Design review of a minibinder against a Bacteroidota DjlA N-terminal domain-containing protein

The target was the co-chaperone DjlA N-terminal domain-containing protein from Bacteroidota.

Target sequence: MTSEEKKAYLLIKSVIFHYHGLDEDEQAILDETATNIDGHSELEWATQFIAEDYVNAFDNAKKYLSEVMLEFPAETRLKYITLAWDANNRKGYISEMEATAMLKLASTLGIQGDFLSYIKSTN

Starting binder: SPDVAAFLAAIPDAPSTPEEIRQFRREMEEEADDVREAIGEEDSEEDRNYLRFLERVIAALDERLQ

Backbone model:
């Protein structure tokens, strides 16, 4: 993964987890992800990205991800979105607002239909 | 709509009481209104697809309230 890919992926996971406040289980998932992809500096960057404007963090992240991730193949965009979706399964549930935020992000990235197909296939 | 059913089923903590369903419906209407405004400023196929899906979710929630 390039540093740009690591930033995008870690920002997706971070901003979704921060939607209702980051807890210890979510922090552990982020730290494990960073370890697995050698992305601790990129996780630190994503943390600062959110902290700079906590109130608008999701809108700012959506704009950044749209500018960066539309350069990726659609398969890569879908991969990172579905990995973030599956992370919620590890914490035991997803809220209505987290699910809606993920769907909105998938739409912005032009992969809504593929994302819904993924959800359908995993139910 | 199979896509709507799958999306709602994927939310394990989904609203079950009429009050919870009405609250979720309000949130979906607010989101749909935001998308309609965005389409009015700059139309896109992605936003139209998202709006169509949100409208189907709202319709599904209305059926559960009846």
């Amino acid at each position: 993964m390039t540093s740009e890919e690591k930033k995008a992926y870690l920002l997706i996971k971070s901003v979704i987890f921060h939607y209702h406040g980051l807890d210890e289980d979510e922090q552990a998932i982020l730290d494990e992800t960073a370890t697995n992809i050698d992305g601790h500096s990129e996780l630190e960057w994503a943390t600062q990205f959110i902290a700079e404007d906590y109130v608008n963090a999701f809108d700012n992240a959506k704009k950044y991800l749209s500018e960066v991730m539309l350069e990726f193949p659609a398969e890569t965009r879908l991969k990172y979105i579905t990995l973030a979706w599956d992370a919620n399964n590890r914490k035991g549930y997803i809220s209505e607002m987290e699910a809606t935020a993920m769907l909105k992000l998938a739409s912005t990235l032009g992969i809504q239909g593929d994302f819904l197909s993924y959800i359908k296939s995993t139910n | 709509s199979p896509d709507v059913a799958a999306f709602l089923a994927a939310i394990p903590d989904a609203p079950s009481t009429p009050e919870e369903i009405r609250q979720f419906r309000r949130e979906m209407e607010e989101e749909a209104d935001d998308v309609r405004e965005a389409i009015g400023e700059e139309d896109s196929e992605e936003d139209r697809n998202y709006l169509r899906f949100l409208e189907r979710v709202i319709a599904a929630l209305d059926e559960r309230l009846q």

Every structure and binding effect described here was predicted by computation, and none was measured.

1. With D3W, A10T and Y50F applied, predicted binding fell far below that of the reference (the best design so far, here the starting binder). In the reference, binder D3 lay against target L116, A10 against target W85, and Y50 across target L103, K104 and S107. The mutant could not be placed reliably, and no single mutation could be blamed.

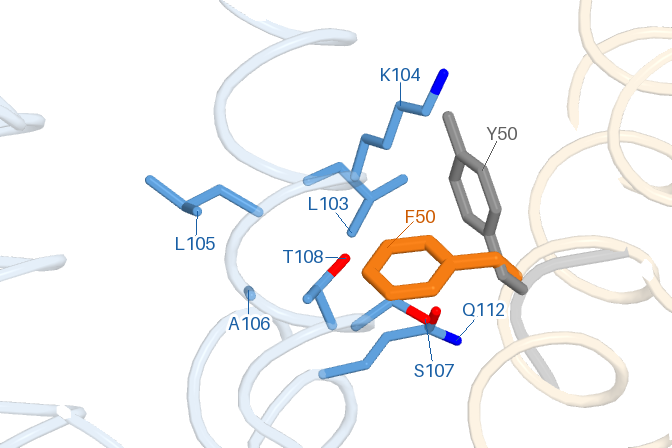
Y50F overlaid on the reference pose near target L103, K104 and S107, with the old side chain gray, the new one orange and target residues blue. Here and below, any dashes link polar atoms that lie close in one sampled model; the text counts only contacts that most of the models share.

2. F24Y made for an essentially unchanged binder in the prediction. Binder F24, in helix 3, packed against target E96. Tyrosine kept that contact, reached target M97 and hydrogen-bonded to target T100, while binder D3 left target L116. The hydroxyl was accommodated without a net benefit, so the reference stayed.

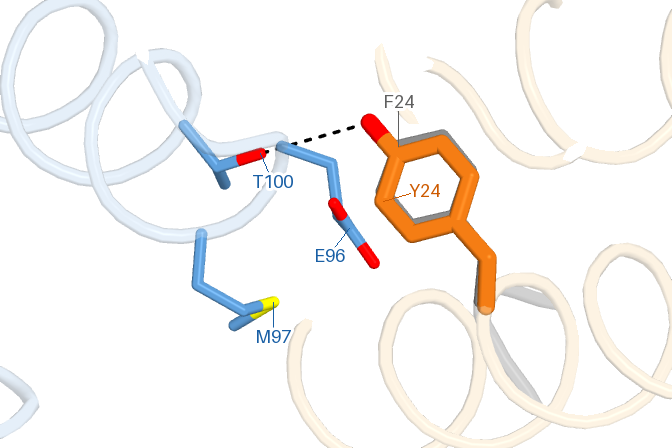
F24Y beside target E96, M97 and T100.

3. Computationally, the mutant carrying A10G, D47E and Y50N bound far less well than the reference. It gave up the methyl group facing target W85 and the ring lying on target L103, K104 and S107, and lengthened an acid that only grazed S107. No dependable pose emerged; lost packing was a plausible cause.

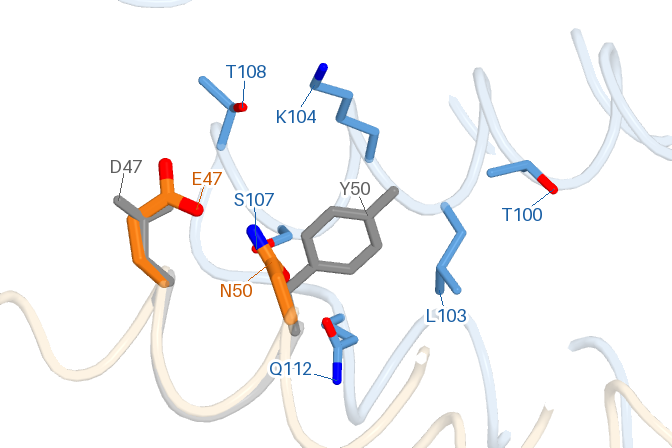
Y50N and D47E overlaid on the reference pose near target L103, K104 and S107.

4. With I11N, binding was predicted to drop sharply. Binder I11, in the loop after helix 1, rested on target E96 and A99, and the mutant had no trustworthy pose. A polar amide was probably a poor substitute for a branched hydrocarbon against this patch.

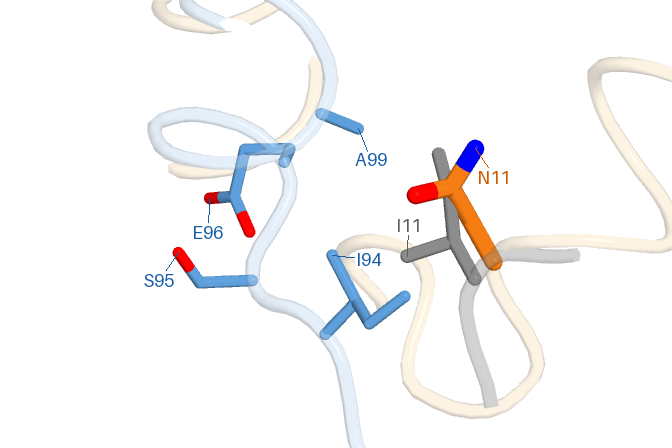
I11N beside target I94, E96 and A99.

5. Y50Q made for a much worse predicted binder. Without the tyrosine in helix 4, which had covered target L103, K104 and S107, the model found no convincing arrangement. This mutation stood alone, suggesting that a flexible amide could not replace the broad ring. The earlier Y50F mutant had kept a ring, but its other mutations left the hydroxyl's role unresolved.

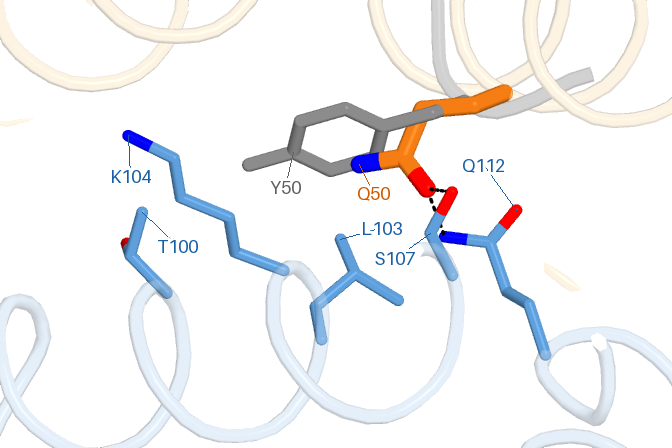
Y50Q beside target L103, K104 and S107.

6. In the calculation, the binder carrying D3A, P12A and E46D fell far behind the reference. Binder D3 had contacted target L116, P12 had packed against target Y93, and E46 had made a backbone hydrogen bond with target S107. All three side chains shrank, and the pose became too uncertain to show which mattered.

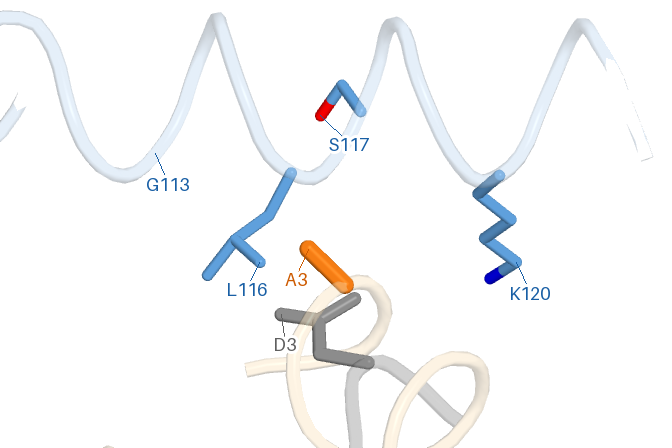
D3A overlaid on the reference pose near target L116 and K120.

7. With F24H applied, expected binding was greatly reduced. The phenylalanine had lain against target E96, whereas the histidine mutant lacked a reliable pose. Since tyrosine had been tolerated, this position appeared to need a larger, more hydrophobic ring than imidazole.

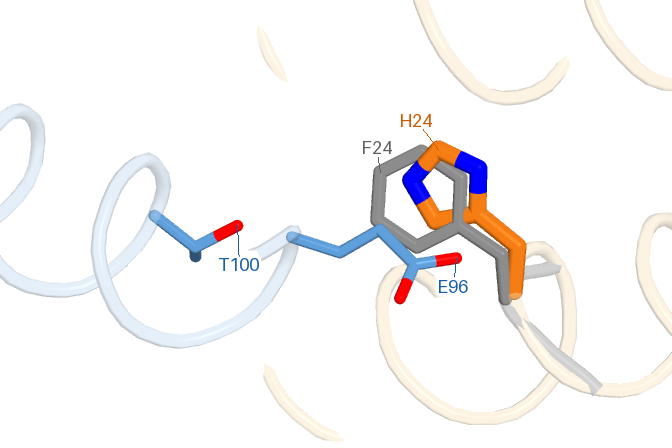
F24H overlaid on the reference pose near target E96 and T100.

8. Q23F made for a better predicted binder and became the reference. Binder Q23, in helix 3, had no stable contact, whereas phenylalanine packed against target M97, a methionine well suited to an aromatic partner. Binder E27 moved from M97 to target T100, hydrogen-bonded to target Y19 and took over the salt bridge to target K104 from binder E31. Binder D3 lost its packing on target L116. Both the new ring and the rearrangement may have helped.

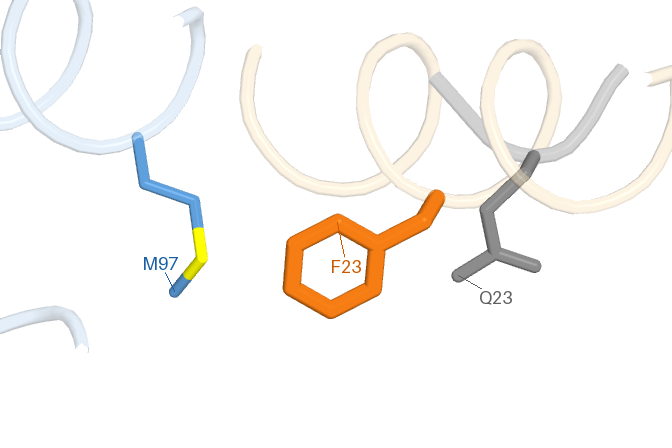
Q23F beside target M97.

9. Computationally, the I11P mutant bound far more poorly than the reference. No credible pose remained once the isoleucine facing target E96 and A99 was replaced. Proline is nonpolar, but it is shorter and constrains the backbone. Together with I11N, this suggested a need for the reach and hydrophobic bulk of isoleucine.

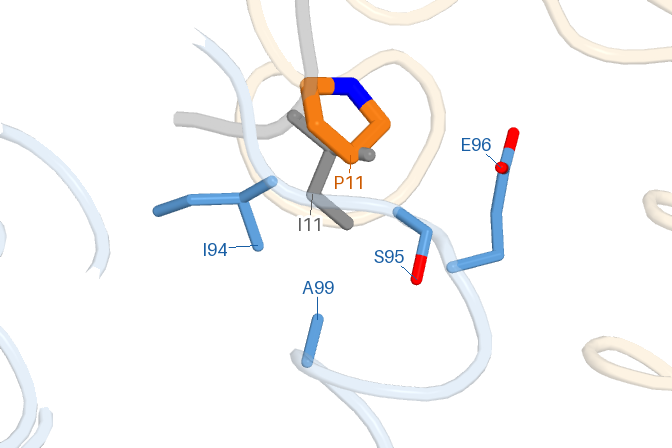
I11P beside target I94, E96 and A99.

10. With D3E, A6I and F24V, predicted binding was much weaker. In this reference, binder D3 formed a salt bridge with target K120, A6 packed on K120 and made a backbone hydrogen bond with target N123, and F24 met target E96. The mutant could not be positioned with confidence. Crowding at binder position 6 and loss of the ring at 24 were both possible explanations.

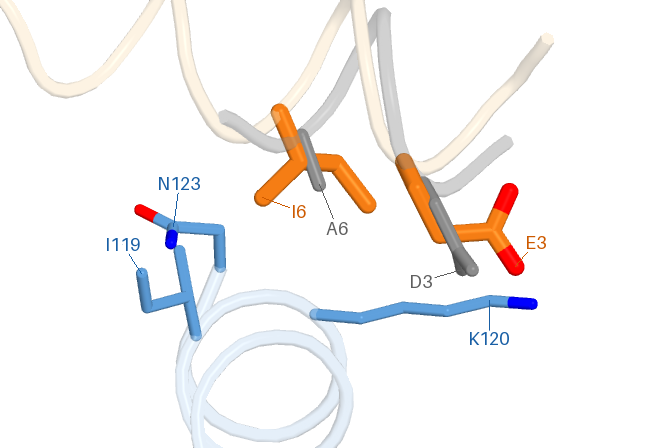
A6I and D3E beside target I119, K120 and N123.

11. F23I, E46Q and D47L together made for a worse binder in the model. Binder I23 lost the packing on target M97, and E27 lost its contacts with target Y19, T100 and K104. Binder Q46 gained a backbone hydrogen bond with target S107, while L47 found no steady partner. Several starting contacts returned, including the salt bridge from binder E31 to target K104, so the mutant seemed to undo what Q23F had achieved.

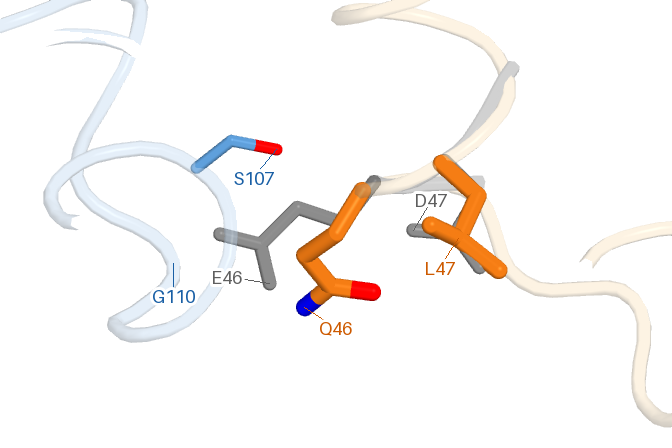
E46Q and D47L near target S107 and G110, with the earlier binder overlaid on the new pose.

12. The binder carrying E20R was computed to bind better than the reference and replaced it. Binder E20, in helix 3, had no persistent target contact, whereas arginine formed a salt bridge with target E96. No other contact changed, so pairing a long, positive side chain with this carboxylate was the likely source of the gain.

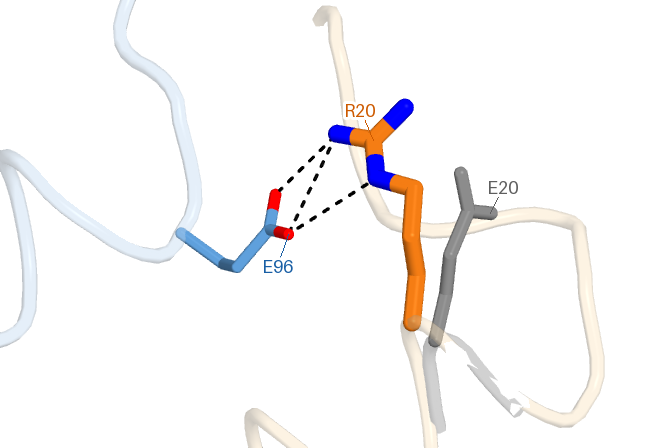
E20R beside target E96.

13. With R20K, F23L and E30F applied, binding was presumably reduced. Binder K20 kept the positive charge but only brushed target E96, and L23 lost target M97, although binder E27 picked it up. Binder F30 lost the marginal contact that glutamate had with target K104. Both earlier gains had disappeared, which suggested that reach and shape mattered beyond charge or hydrophobicity.

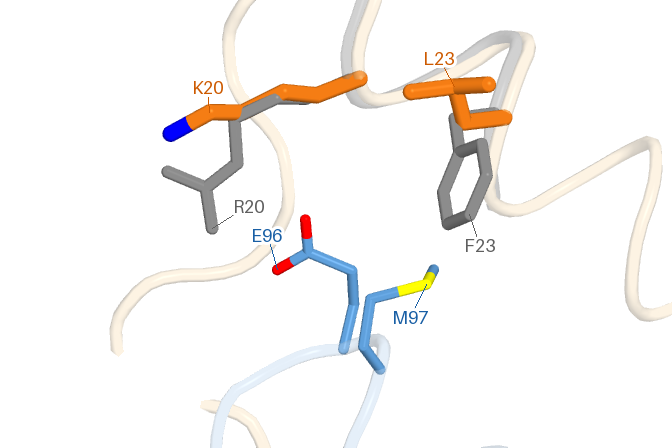
R20K and F23L beside target E96 and M97.

14. D3L, P15L and M28L made for a better predicted binder, and all three were carried into the reference. Binder L3 traded the salt bridge with target K120 for packing on target L116 and the K120 side chain, whose hydrocarbon stretch suits leucine. Binder L15 lost proline's contact with target E96, and L28 only skimmed target T100 and L103, where methionine had packed.

Elsewhere, binder R20 and F23 gained packing on target E96, and F24 on target A99. Binder F7 left A99, I11 left E96, and E27 lost its hydrogen bond to target Y19. The improvement could not be assigned to any one mutation.

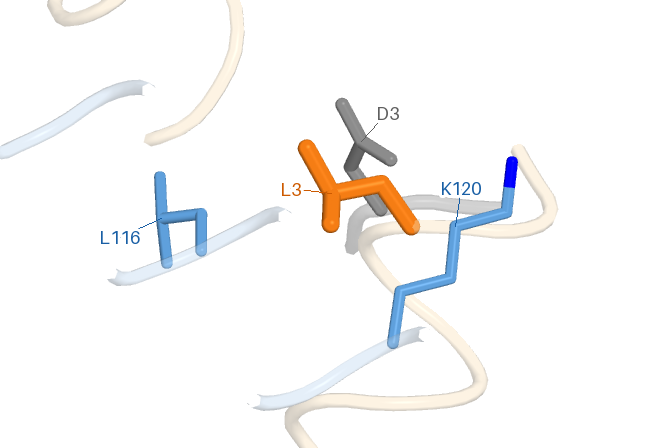
D3L beside target L116 and K120.

15. Computationally, the L28Y mutant bound much less well than the reference. Tyrosine packed on target T100 and L103 and hydrogen-bonded to T100, where leucine had made little contact. However, binder R20 and F23 lost their packing on target E96, and F24 lost target A99. The bulky ring may have displaced helix 3, at a cost not recovered by new contacts from binder P2 to target K120 and binder F7 to A99.

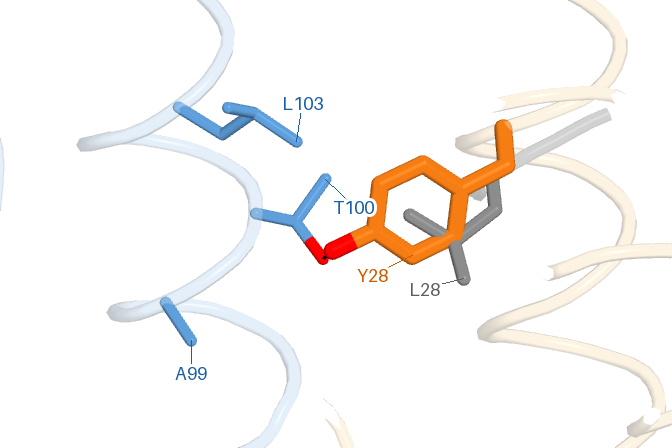
L28Y beside target A99, T100 and L103.

16. With A9S, A10G and E31S, modelled binding declined steeply. Binder position 9 remained at the fringe of target N123, while G10 and S31 kept only faint contact with target W85 and K104, respectively. Binder F7 gained W85 and Y50 gained target L116, without rescuing the mutant. Lost packing may have been compounded by weaker helices, since glycine and serine favor them less than alanine.

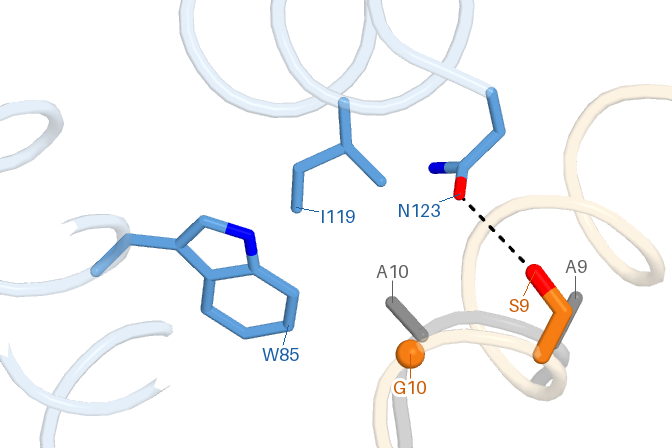
A10G and A9S beside target W85, I119 and N123.

17. A9Q, D13N and E27D made for a poorer predicted binder. Binder Q9 still only grazed target N123, and N13 kept the packing on target Y93. Binder D27 stayed on target T100 but lost the salt bridge to target K104, probably because aspartate was too short. Binder F23 also came away from target E96 and M97, pointing toward helix 3 without isolating the cause.

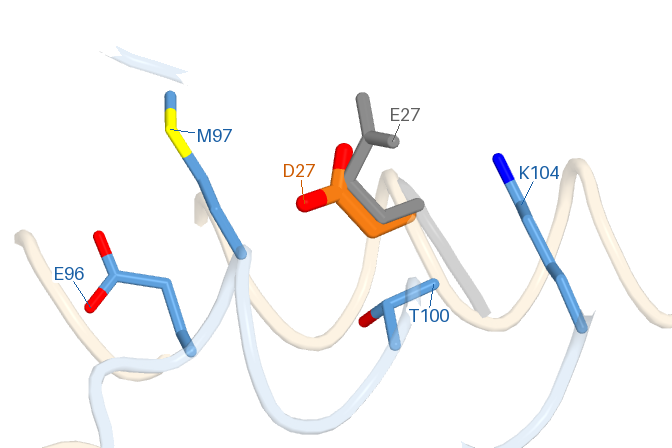
E27D beside target M97, T100 and K104.

18. In the prediction, the binder carrying D13E, E27S and L28W compared very unfavorably with the reference. Binder D13 had rested on target Y93, E27 had engaged target T100 and K104, and L28 had sat lightly by target T100 and L103. No reliable pose was obtained. Removing the acid at 27 and placing a large ring at 28 both echoed earlier setbacks, though their effects could not be separated.

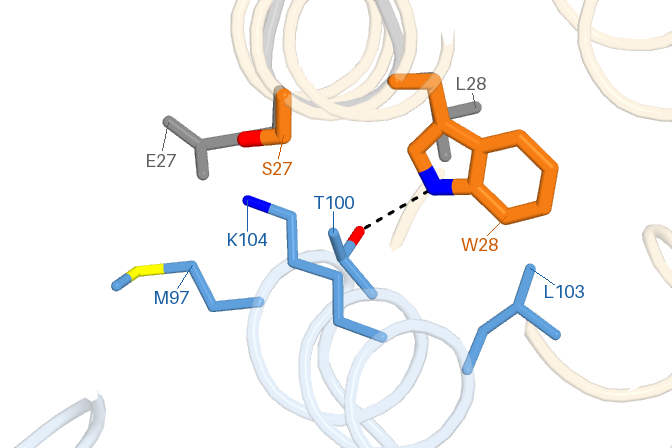
L28W and E27S beside target T100, L103 and K104.

The best design was mutant 14, which combined D3L, P15L, E20R, Q23F and M28L. It had a confidently modelled interface and was predicted to bind far better than the starting binder.

Final binder: SPLVAAFLAAIPDALSTPERIRFFRRELEEEADDVREAIGEEDSEEDRNYLRFLERVIAALDERLQ

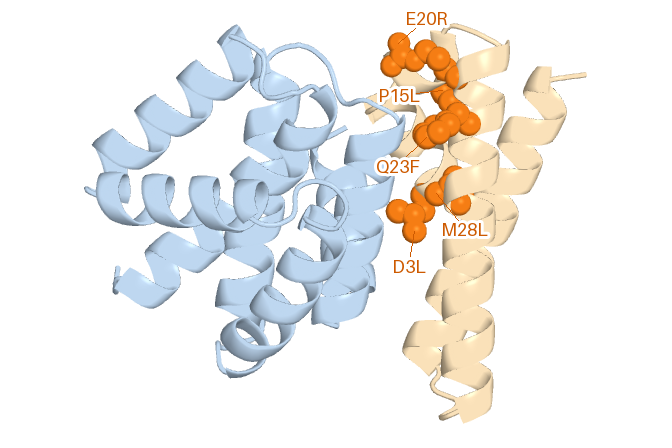
The final complex, with the target pale blue, the binder pale orange and side chains differing from the start shown as orange spheres.

The predictions favored broad hydrophobic coverage of the target's helices. In the final model, binder L3 and A6 met target K120, with L3 also on L116. Binder F7 packed on target L103 and I119, and F53 on L103 and L116, though neither phenylalanine was varied. Binder A10 faced target W85, and I11 covered target W85, I94 and A99. Binder Y50 lay on target S107 and Q112 and hydrogen-bonded to the backbone of target L103. Single mutations supported keeping isoleucine at binder position 11, tyrosine at 50, and phenylalanine or tyrosine at 24.

Along helix 3, the predictions favored arginine at 20 for target E96 and phenylalanine at 23 for target M97. Glutamates at binder positions 27 and 31 by target K104, a modest aliphatic residue at 28 and alanine at 10 also looked preferable, although that evidence came largely from combined mutations. The changes to avoid were asparagine or proline at 11, histidine at 24, small amides at 50, large rings at 28, and shorter side chains at 20, 23 or 27. New contacts were favored most clearly where they left the existing packing around target E96 intact.